Side-chain replacements in a minibinder against a Rubinisphaera glyoxalase family protein

The target is a glyoxalase/bleomycin resistance protein/dioxygenase from Rubinisphaera.

Target sequence: MASTTATPYLIIRGQCEQAINYYREHLGAEVDMLMRFSESPDSQNCPIPEGWENRVMHCSFRIGESNIMASDGNGEDPAIAGAFIALALPAEEDVTRAFAALSQNGQVIMPPEKTFWSPLFGMVTDQFGVGWMVMVAQDCAG

Starting binder sequence: QIYRWKGEAIAVIAKKDGKVVFREILLKLEKIEDKILLRFEYIGGRLYPVEELKIPFEEAEEIAKETAEELREEGYDVKIIRKRREN

The predicted pose of the binder on its target:
Amino acid sequence: MASTTATPYLIIRGQCEQAINYYREHLGAEVDMLMRFSESPDSQNCPIPEGWENRVMHCSFRIGESNIMASDGNGEDPAIAGAFIALALPAEEDVTRAFAALSQNGQVIMPPEKTFWSPLFGMVTDQFGVGWMVMVAQDCAG
Amino acid sequence: QIYRWKGEAIAVIAKKDGKVVFREILLKLEKIEDKILLRFEYIGGRLYPVEELKIPFEEAEEIAKETAEELREEGYDVKIIRKRREN
């Protein structure tokens, strides 16, 4: 019997593959599966909007132990808003490095600083419109 | 180094008045660790992965046939598509 899980699904309109490549380079993301619209098994029997042949129909990837899904959407999707992915990393230098990468052409909401819950915590919306909280991982409360 | 899907797949497409109104894809992923089937459904104009199945691909074919039969009984123009994608 399947257990309960929750997995983010990010619609990164028009930039999904670029975002995935960026996360692979800078966040250690590992892609489990990527399918473009033209690569769908039924692509010859279903219309593909002009110019969408190479856009991402579905991608599943992992950062550490966490699964994330993403796509380019279908052209009628809203921008990502009001949501953040919490990225907990082993050390302050990992936080500094990841935050710098996510800040490139992005919008810094809170620069990395000490908080009561993490030695280093920051918030940023990256160049693709994805929100991130980047922090030093803490041992579990206990 | 991005893993494109590869392996076996089966899809069911139903049309009404020439328009696609139903799509289901069962996709066998060739991963070293796990041999899983990823099932997609067509919801709101998008294909979403809705289920991971640890069943033989032969059972996925039976699922597709049952789905197609049900849709044909409802009067849709239904096609089953089998594909294999390699490197």

All structures and effects on binding described here are computed predictions, not measurements.

1. What does R85H, in a loop near the binder's C-terminus, do? Result: Predicted binding is about the same, and the parent sequence stays. R85 forms a salt bridge with target E39, whereas the shorter histidine makes no lasting contact. Binder R4 also pairs with E39 in the parent sequence, which may make this bridge dispensable.

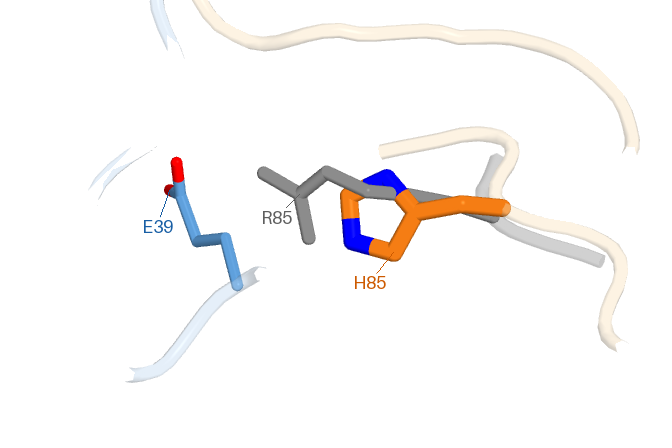
R85H near target E39, with the old side chain gray, the new one orange and target residues blue, as in all close-ups. Here and below, any dashes link polar atoms that lie close in one sampled model; the text follows the consensus of the predictions, so the two can differ.

2. How does I25F, in the binder's second strand, fare? Result: Predicted binding hardly changes, so the replacement is not kept. I25 rests on target P41, and the larger ring also reaches target M35, S40, D42 and M57. Binder R46 stops packing against target N74, and the wider contact brings no net benefit.

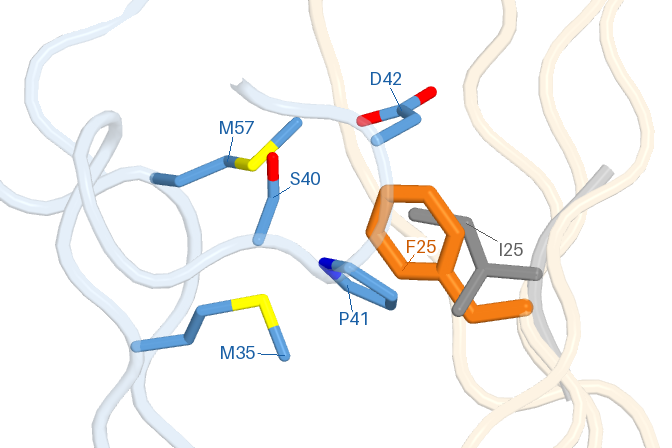
I25F with target M35, S40, P41, D42 and M57.

3. What follows from A11R, I25K and R46Y, in strands 1, 2 and 4? Result: Predicted binding is much weaker, and the variant is dropped. It has no reliable placement on the target. In the parent sequence, A11 lies against target D42, I25 against target P41, and R46 pairs with target D77. Crowding, lost nonpolar packing or the missing salt bridge could each be responsible.

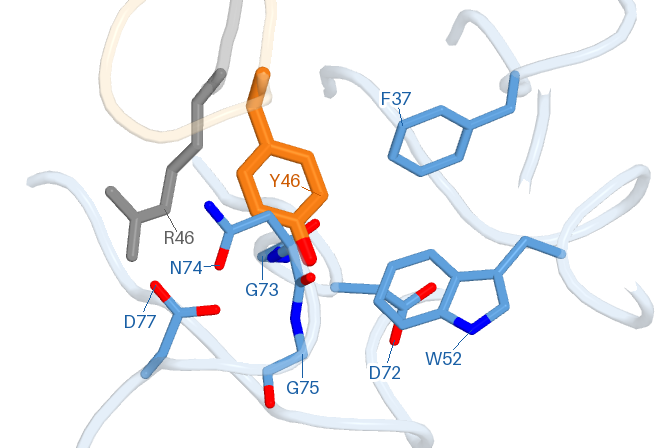
R46Y, with the variant laid onto the earlier design's pose, near target N74 and D77.

4. What about A11H alone? Result: The parent sequence stays, as predicted binding is far weaker. The model cannot settle on a bound arrangement. Alanine's methyl group fits against target D42, and the likely explanation is that this spot has no room for a ring.

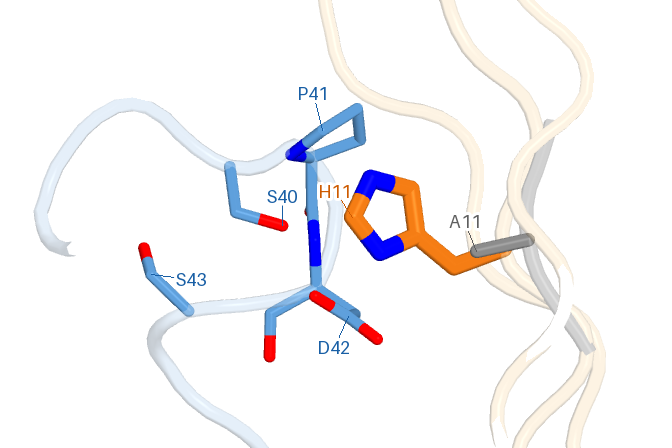
A11H, with the variant laid onto the earlier design's pose, near target P41 and D42.

5. How do R23M in strand 2 and F40H in strand 3 work together? Result: They make predicted binding much weaker and are discarded. No convincing complex forms. Methionine cannot reproduce R23's salt bridge with target D42, and histidine is more polar than F40, which packs against target M33 and H58. Either change could matter.

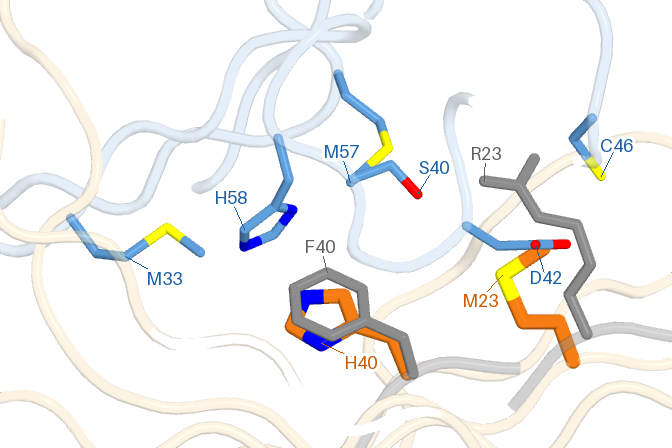
R23M and F40H with target M33, D42, C46 and H58.

6. What happens with K35Y and I36Y, neighbors in strand 3? Result: Predicted binding is stronger, and this variant becomes the parent sequence. Neither original residue touches the target steadily, nor does Y35, but Y36 packs against target M33, a flexible nonpolar partner well suited to a ring. Binder R23, L27 and L38 gain contacts while F40, Y48 and P49 lose some, so the benefit may involve a broader adjustment.

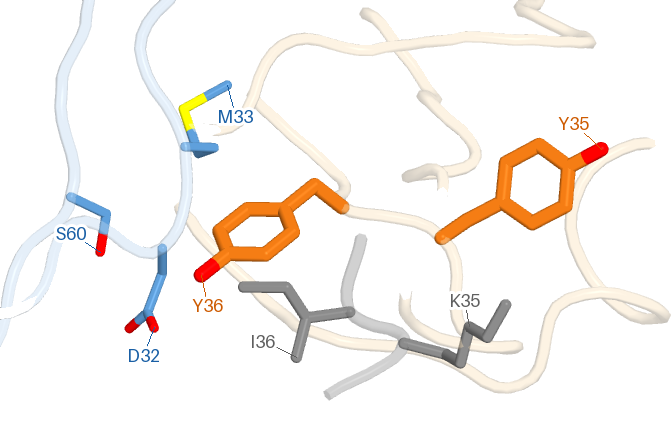
I36Y and K35Y, with the old binder laid onto the new pose, near target D32, M33 and S60.

7. What is the effect of R4W in the N-terminal loop, with R23H and L27R in strand 2? Result: Predicted binding is far weaker, and none is retained. The variant's position on the target is uncertain. It gives up the arginines that pair with target E39 and D42, and puts a charge where L27 meets target P41. Their separate costs are unknown.

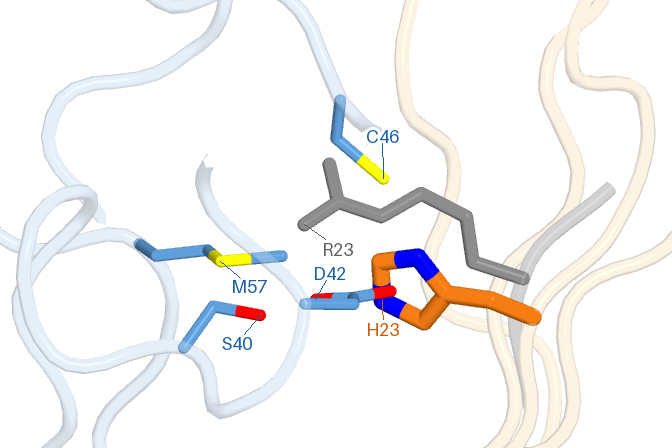
R23H with target S40, D42, C46 and M57.

8. Do F40Y and I81V, in strands 3 and 5, alter the picture? Result: Predicted binding is essentially unchanged, and the parent sequence stands. Y40 keeps F40's contact with target M57 but not H58. I81 packs against target D42 and N45, whereas the smaller valine only grazes P41 and N45. New contacts from binder I2 and L27 may compensate.

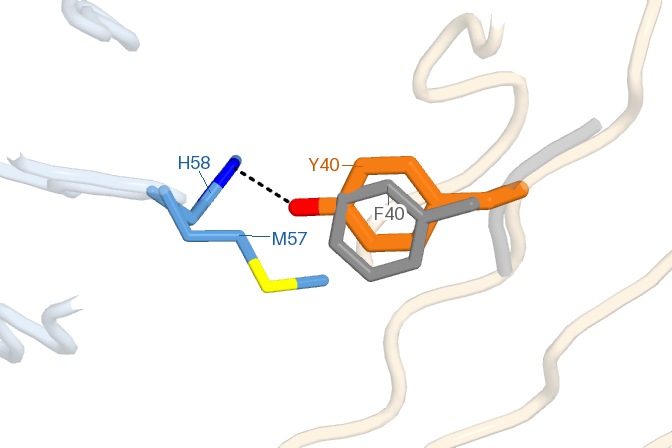
F40Y with target M57 and H58.

9. How does R23Y fare by itself? Result: Predicted binding becomes much weaker, so arginine stays. No dependable bound structure emerges. R23 forms a salt bridge with target D42, hydrogen bonds to target S40 and packs against target C46 and M57. Tyrosine probably lacks both the charge and the flexible reach this takes.

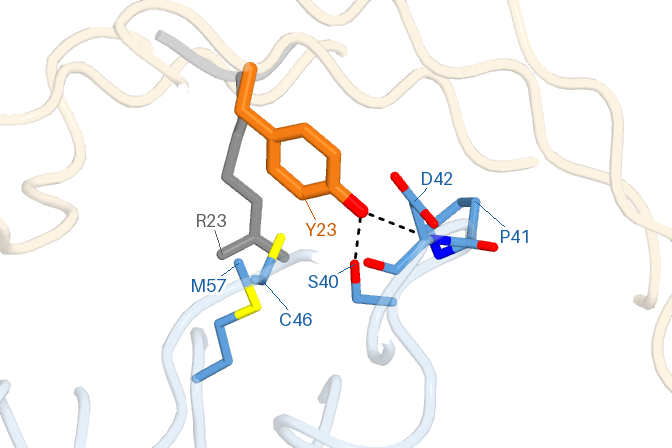
R23Y with target S40, P41, D42, C46 and M57.

10. What do R23K, L27P and R46H do together? Result: The variant is set aside with far weaker predicted binding. It cannot be placed with confidence. Lysine keeps the charge facing target D42 but lacks arginine's broad hydrogen-bonding group. Proline may disrupt strand 2, and histidine is unlikely to maintain R46's salt bridge with target D77, so lysine cannot be judged separately.

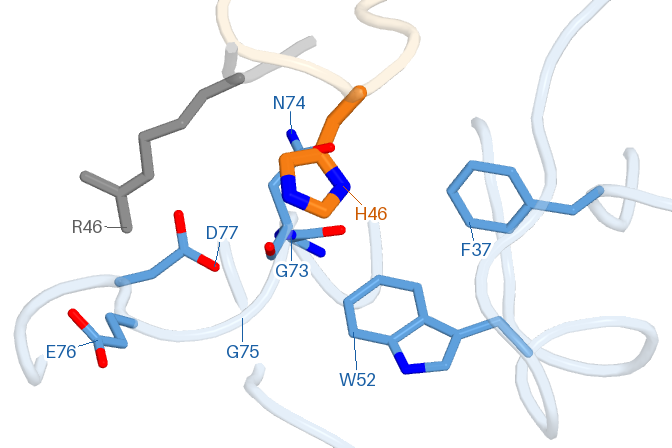
R46H, with the variant laid onto the earlier design's pose, near target N74, E76 and D77.

11. What comes of K79H in strand 5? Result: Predicted binding is stronger, and H79 enters the parent sequence. K79 only brushes target N45, histidine makes no persistent contact, and binder F40 loses its packing against target H58. The contacts do not explain the gain.

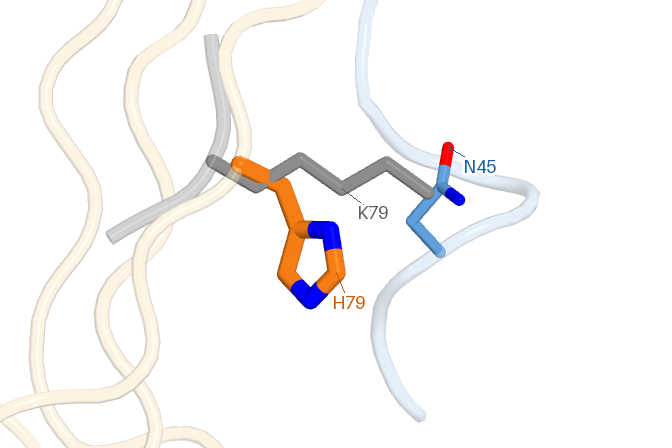
K79H near target N45.

12. How do A11V in strand 1 and E52Q in strand 4 fare? Result: Predicted binding is much weaker, and both are left behind. V11 touches target P41 as well as D42, while binder R23 loses its hydrogen bond to target S40, suggesting that the extra bulk disturbs this region. E52 hydrogen bonds to target H58 and packs against M69, but neutral Q52 merely skims target N67 and M69. Both changes may contribute.

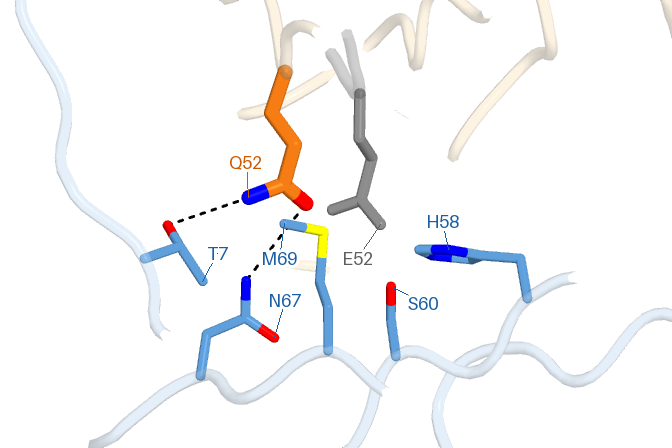
E52Q with target H58, S60, N67 and M69.

13. What happens when R23L is combined with L38E in strand 3 and R85K near the C-terminus? Result: Predicted binding is far weaker, leaving the parent sequence in place. The model finds no trustworthy pose. Leucine cannot pair with target D42, and glutamate puts a charge where L38 packs against target M33 and H58. R85 has only a marginal contact with target E39 here, making its replacement the least likely cause.

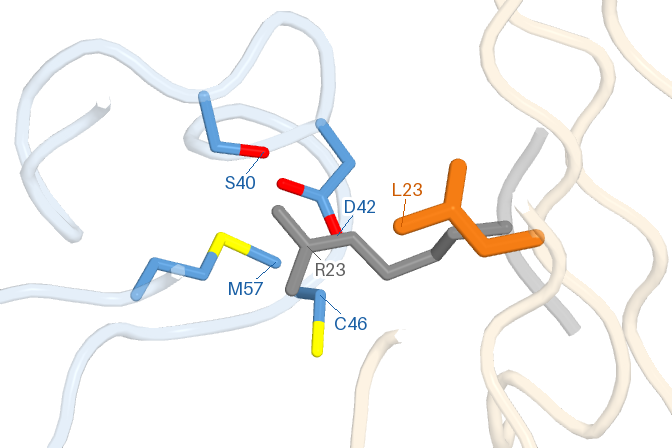
R23L with target S40, D42, C46 and M57.

14. What about I2Y at the N-terminus, with R23I and L47V in strands 2 and 4? Result: This combination gives much weaker predicted binding and is not kept. Y2 extends beyond I2's contact with target L34, adding hydrogen bonds to target N21 and the E17 backbone. However, I23 loses the salt bridge with target D42. V47 gives up L47's packing against target F37 and its backbone hydrogen bond to N74. These losses seem to outweigh the new contacts.

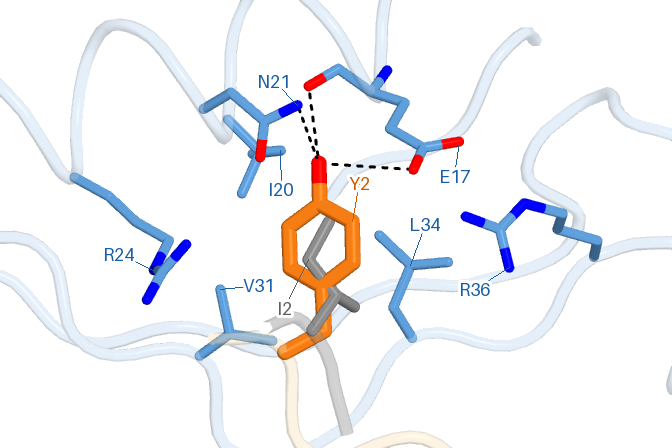
I2Y with target E17, N21, R24, V31 and L34.

15. What is the effect of I32G in a loop, P49F in strand 4 and the reversion H79K? Result: Predicted binding is stronger, and all three pass into the parent sequence. P49 touches only target Y9, whereas F49 spreads across Y9, H58 and M69, an aromatic and nonpolar patch that suits its ring. Position 32 stays clear of the target, and K79 again grazes target N45. F49 is the plausible source of the gain, although it is not tested alone.

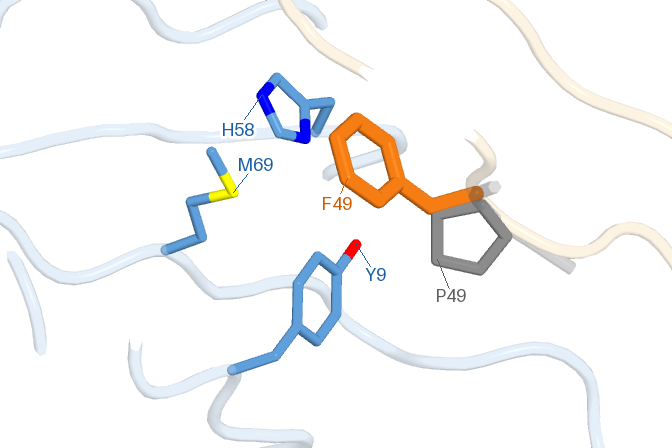
P49F with target Y9, H58 and M69.

16. How do F40W and K79R, in strands 3 and 5, compare? Result: Predicted binding stays about level, and neither is adopted. W40 retains target M57 and trades H58 for M35, while binder L47 loses contact with M57. R79 brushes target N45 just as lysine does. The larger ring appears to redistribute packing without improving it.

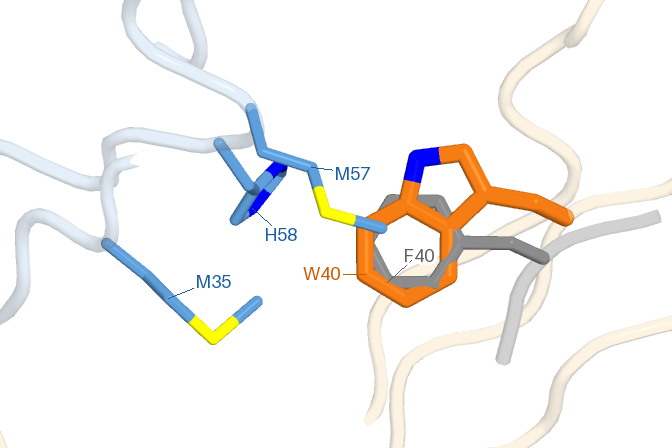
F40W with target M35, M57 and H58.

17. What do L27F in strand 2 and L29P in the following loop bring? Result: With stronger predicted binding, this variant becomes the parent sequence. L27 contacts target M33 and P41, while F27 lies against M33 and M35, whose sulfur-containing side chains suit aromatic rings. P29 keeps leucine's contact with target M33 and may stiffen the loop. Binder Y3 also gains hydrogen bonds to target R24 and R36. Neither replacement can be credited alone.

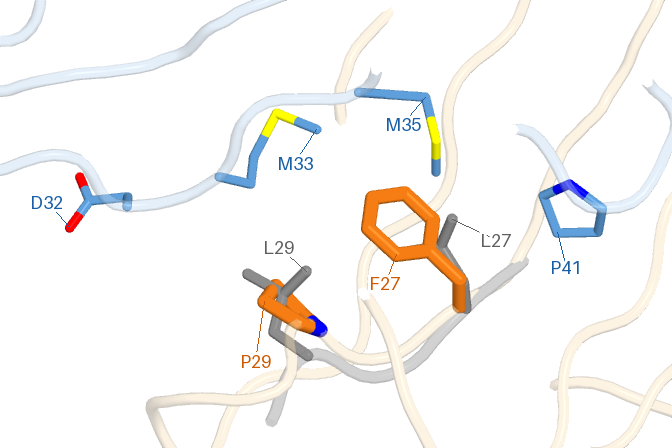
L27F and L29P with target D32, M33, M35 and P41.

18. What follows from L47F and F49M in strand 4, with I81L in strand 5? Result: Predicted binding is much weaker, so the parent sequence is retained. F47 keeps the backbone hydrogen bond to target N74 but loses leucine's packing against target F37 and M57. M49 still touches target Y9, H58 and M69, and L81 adds target P41 to D42 and N45. A poor fit at position 47 is a reasonable guess, though losing the ring at 49 could also matter.

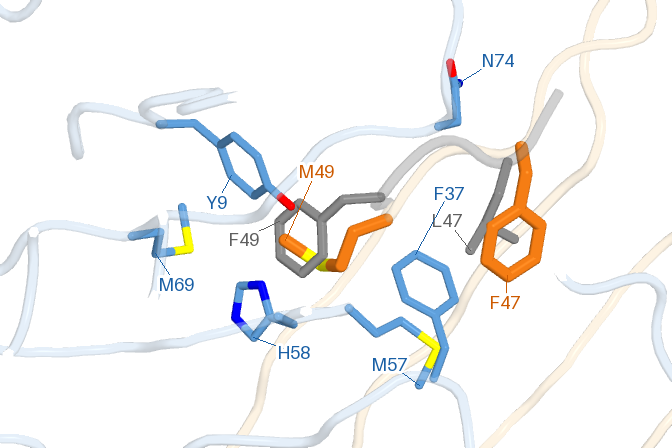
F49M and L47F with target Y9, F37, M57, H58, M69 and N74.

19. How do A11P and I81V, in strands 1 and 5, fare together? Result: Predicted binding is weaker, and the variant is not carried forward. P11 contacts target P41 as well as D42, while V81 keeps target N45 but loses D42. Binder Y3 loses its backbone hydrogen bond to target R36. Since I81V is tolerated in variant 8, proline, with its extra bulk and poor fit to strands, is the likelier cause.

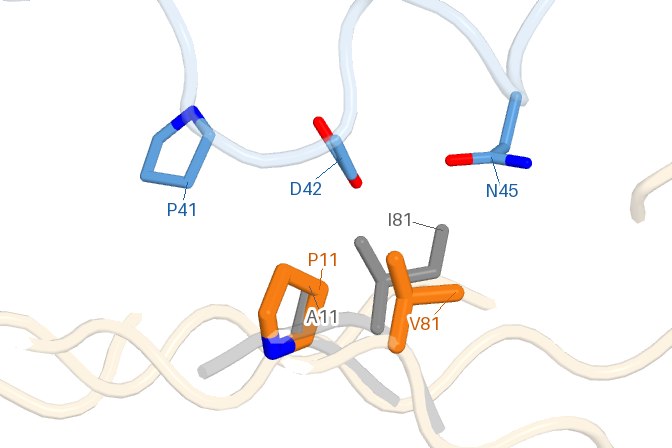
I81V and A11P with target P41, D42 and N45.

The best design is variant 17, which carries L27F, L29P, I32G, K35Y, I36Y and P49F. Its interface is modelled with confidence, and its predicted binding is much stronger than the starting binder's.

Final binder sequence: QIYRWKGEAIAVIAKKDGKVVFREILFKPEKGEDYYLLRFEYIGGRLYFVEELKIPFEEAEEIAKETAEELREEGYDVKIIRKRREN

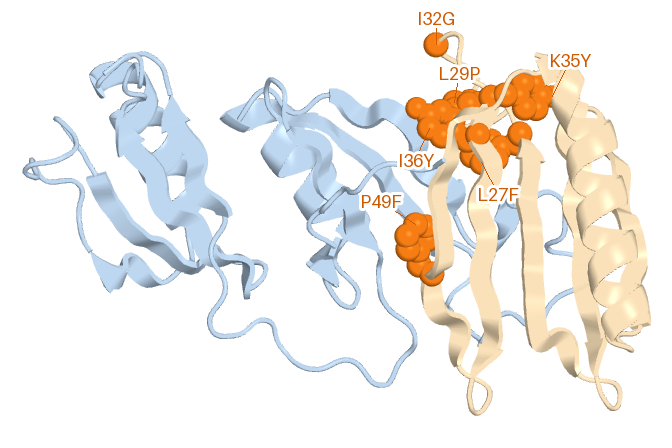
The whole final complex, with the target pale blue, the binder pale orange and side chains that differ from the start as orange spheres.

The predictions favor a close fit around the target loop from P41 to C46. Binder R23 supplies the salt bridge to target D42, a small alanine sits at position 11, and I13, I25 and I81 pack nearby. Every variant that replaces R23 or A11 has weaker predicted binding, although only R23Y and A11H are tested alone.

On the target's strands, the predictions favor aromatic side chains: binder F27 and Y36 against target M33, with F27 also reaching M35, and binder F49 against target Y9, H58 and M69. Binder position 40 appears to accept phenylalanine, tyrosine or tryptophan beside target M57. Leucine at binder position 47 fits target F37 and M57, while binder E52 hydrogen bonds to target H58 and S60. Binder R4 and R46 pair with target E39 and E76, whereas the salt bridge from binder R85 seems optional.

The changes to avoid, on these predictions, are added bulk at binder position 11 and loss of arginine at 23. With less certainty, the same goes for charges at nonpolar positions 25, 27 and 38, and for replacing L47 or E52.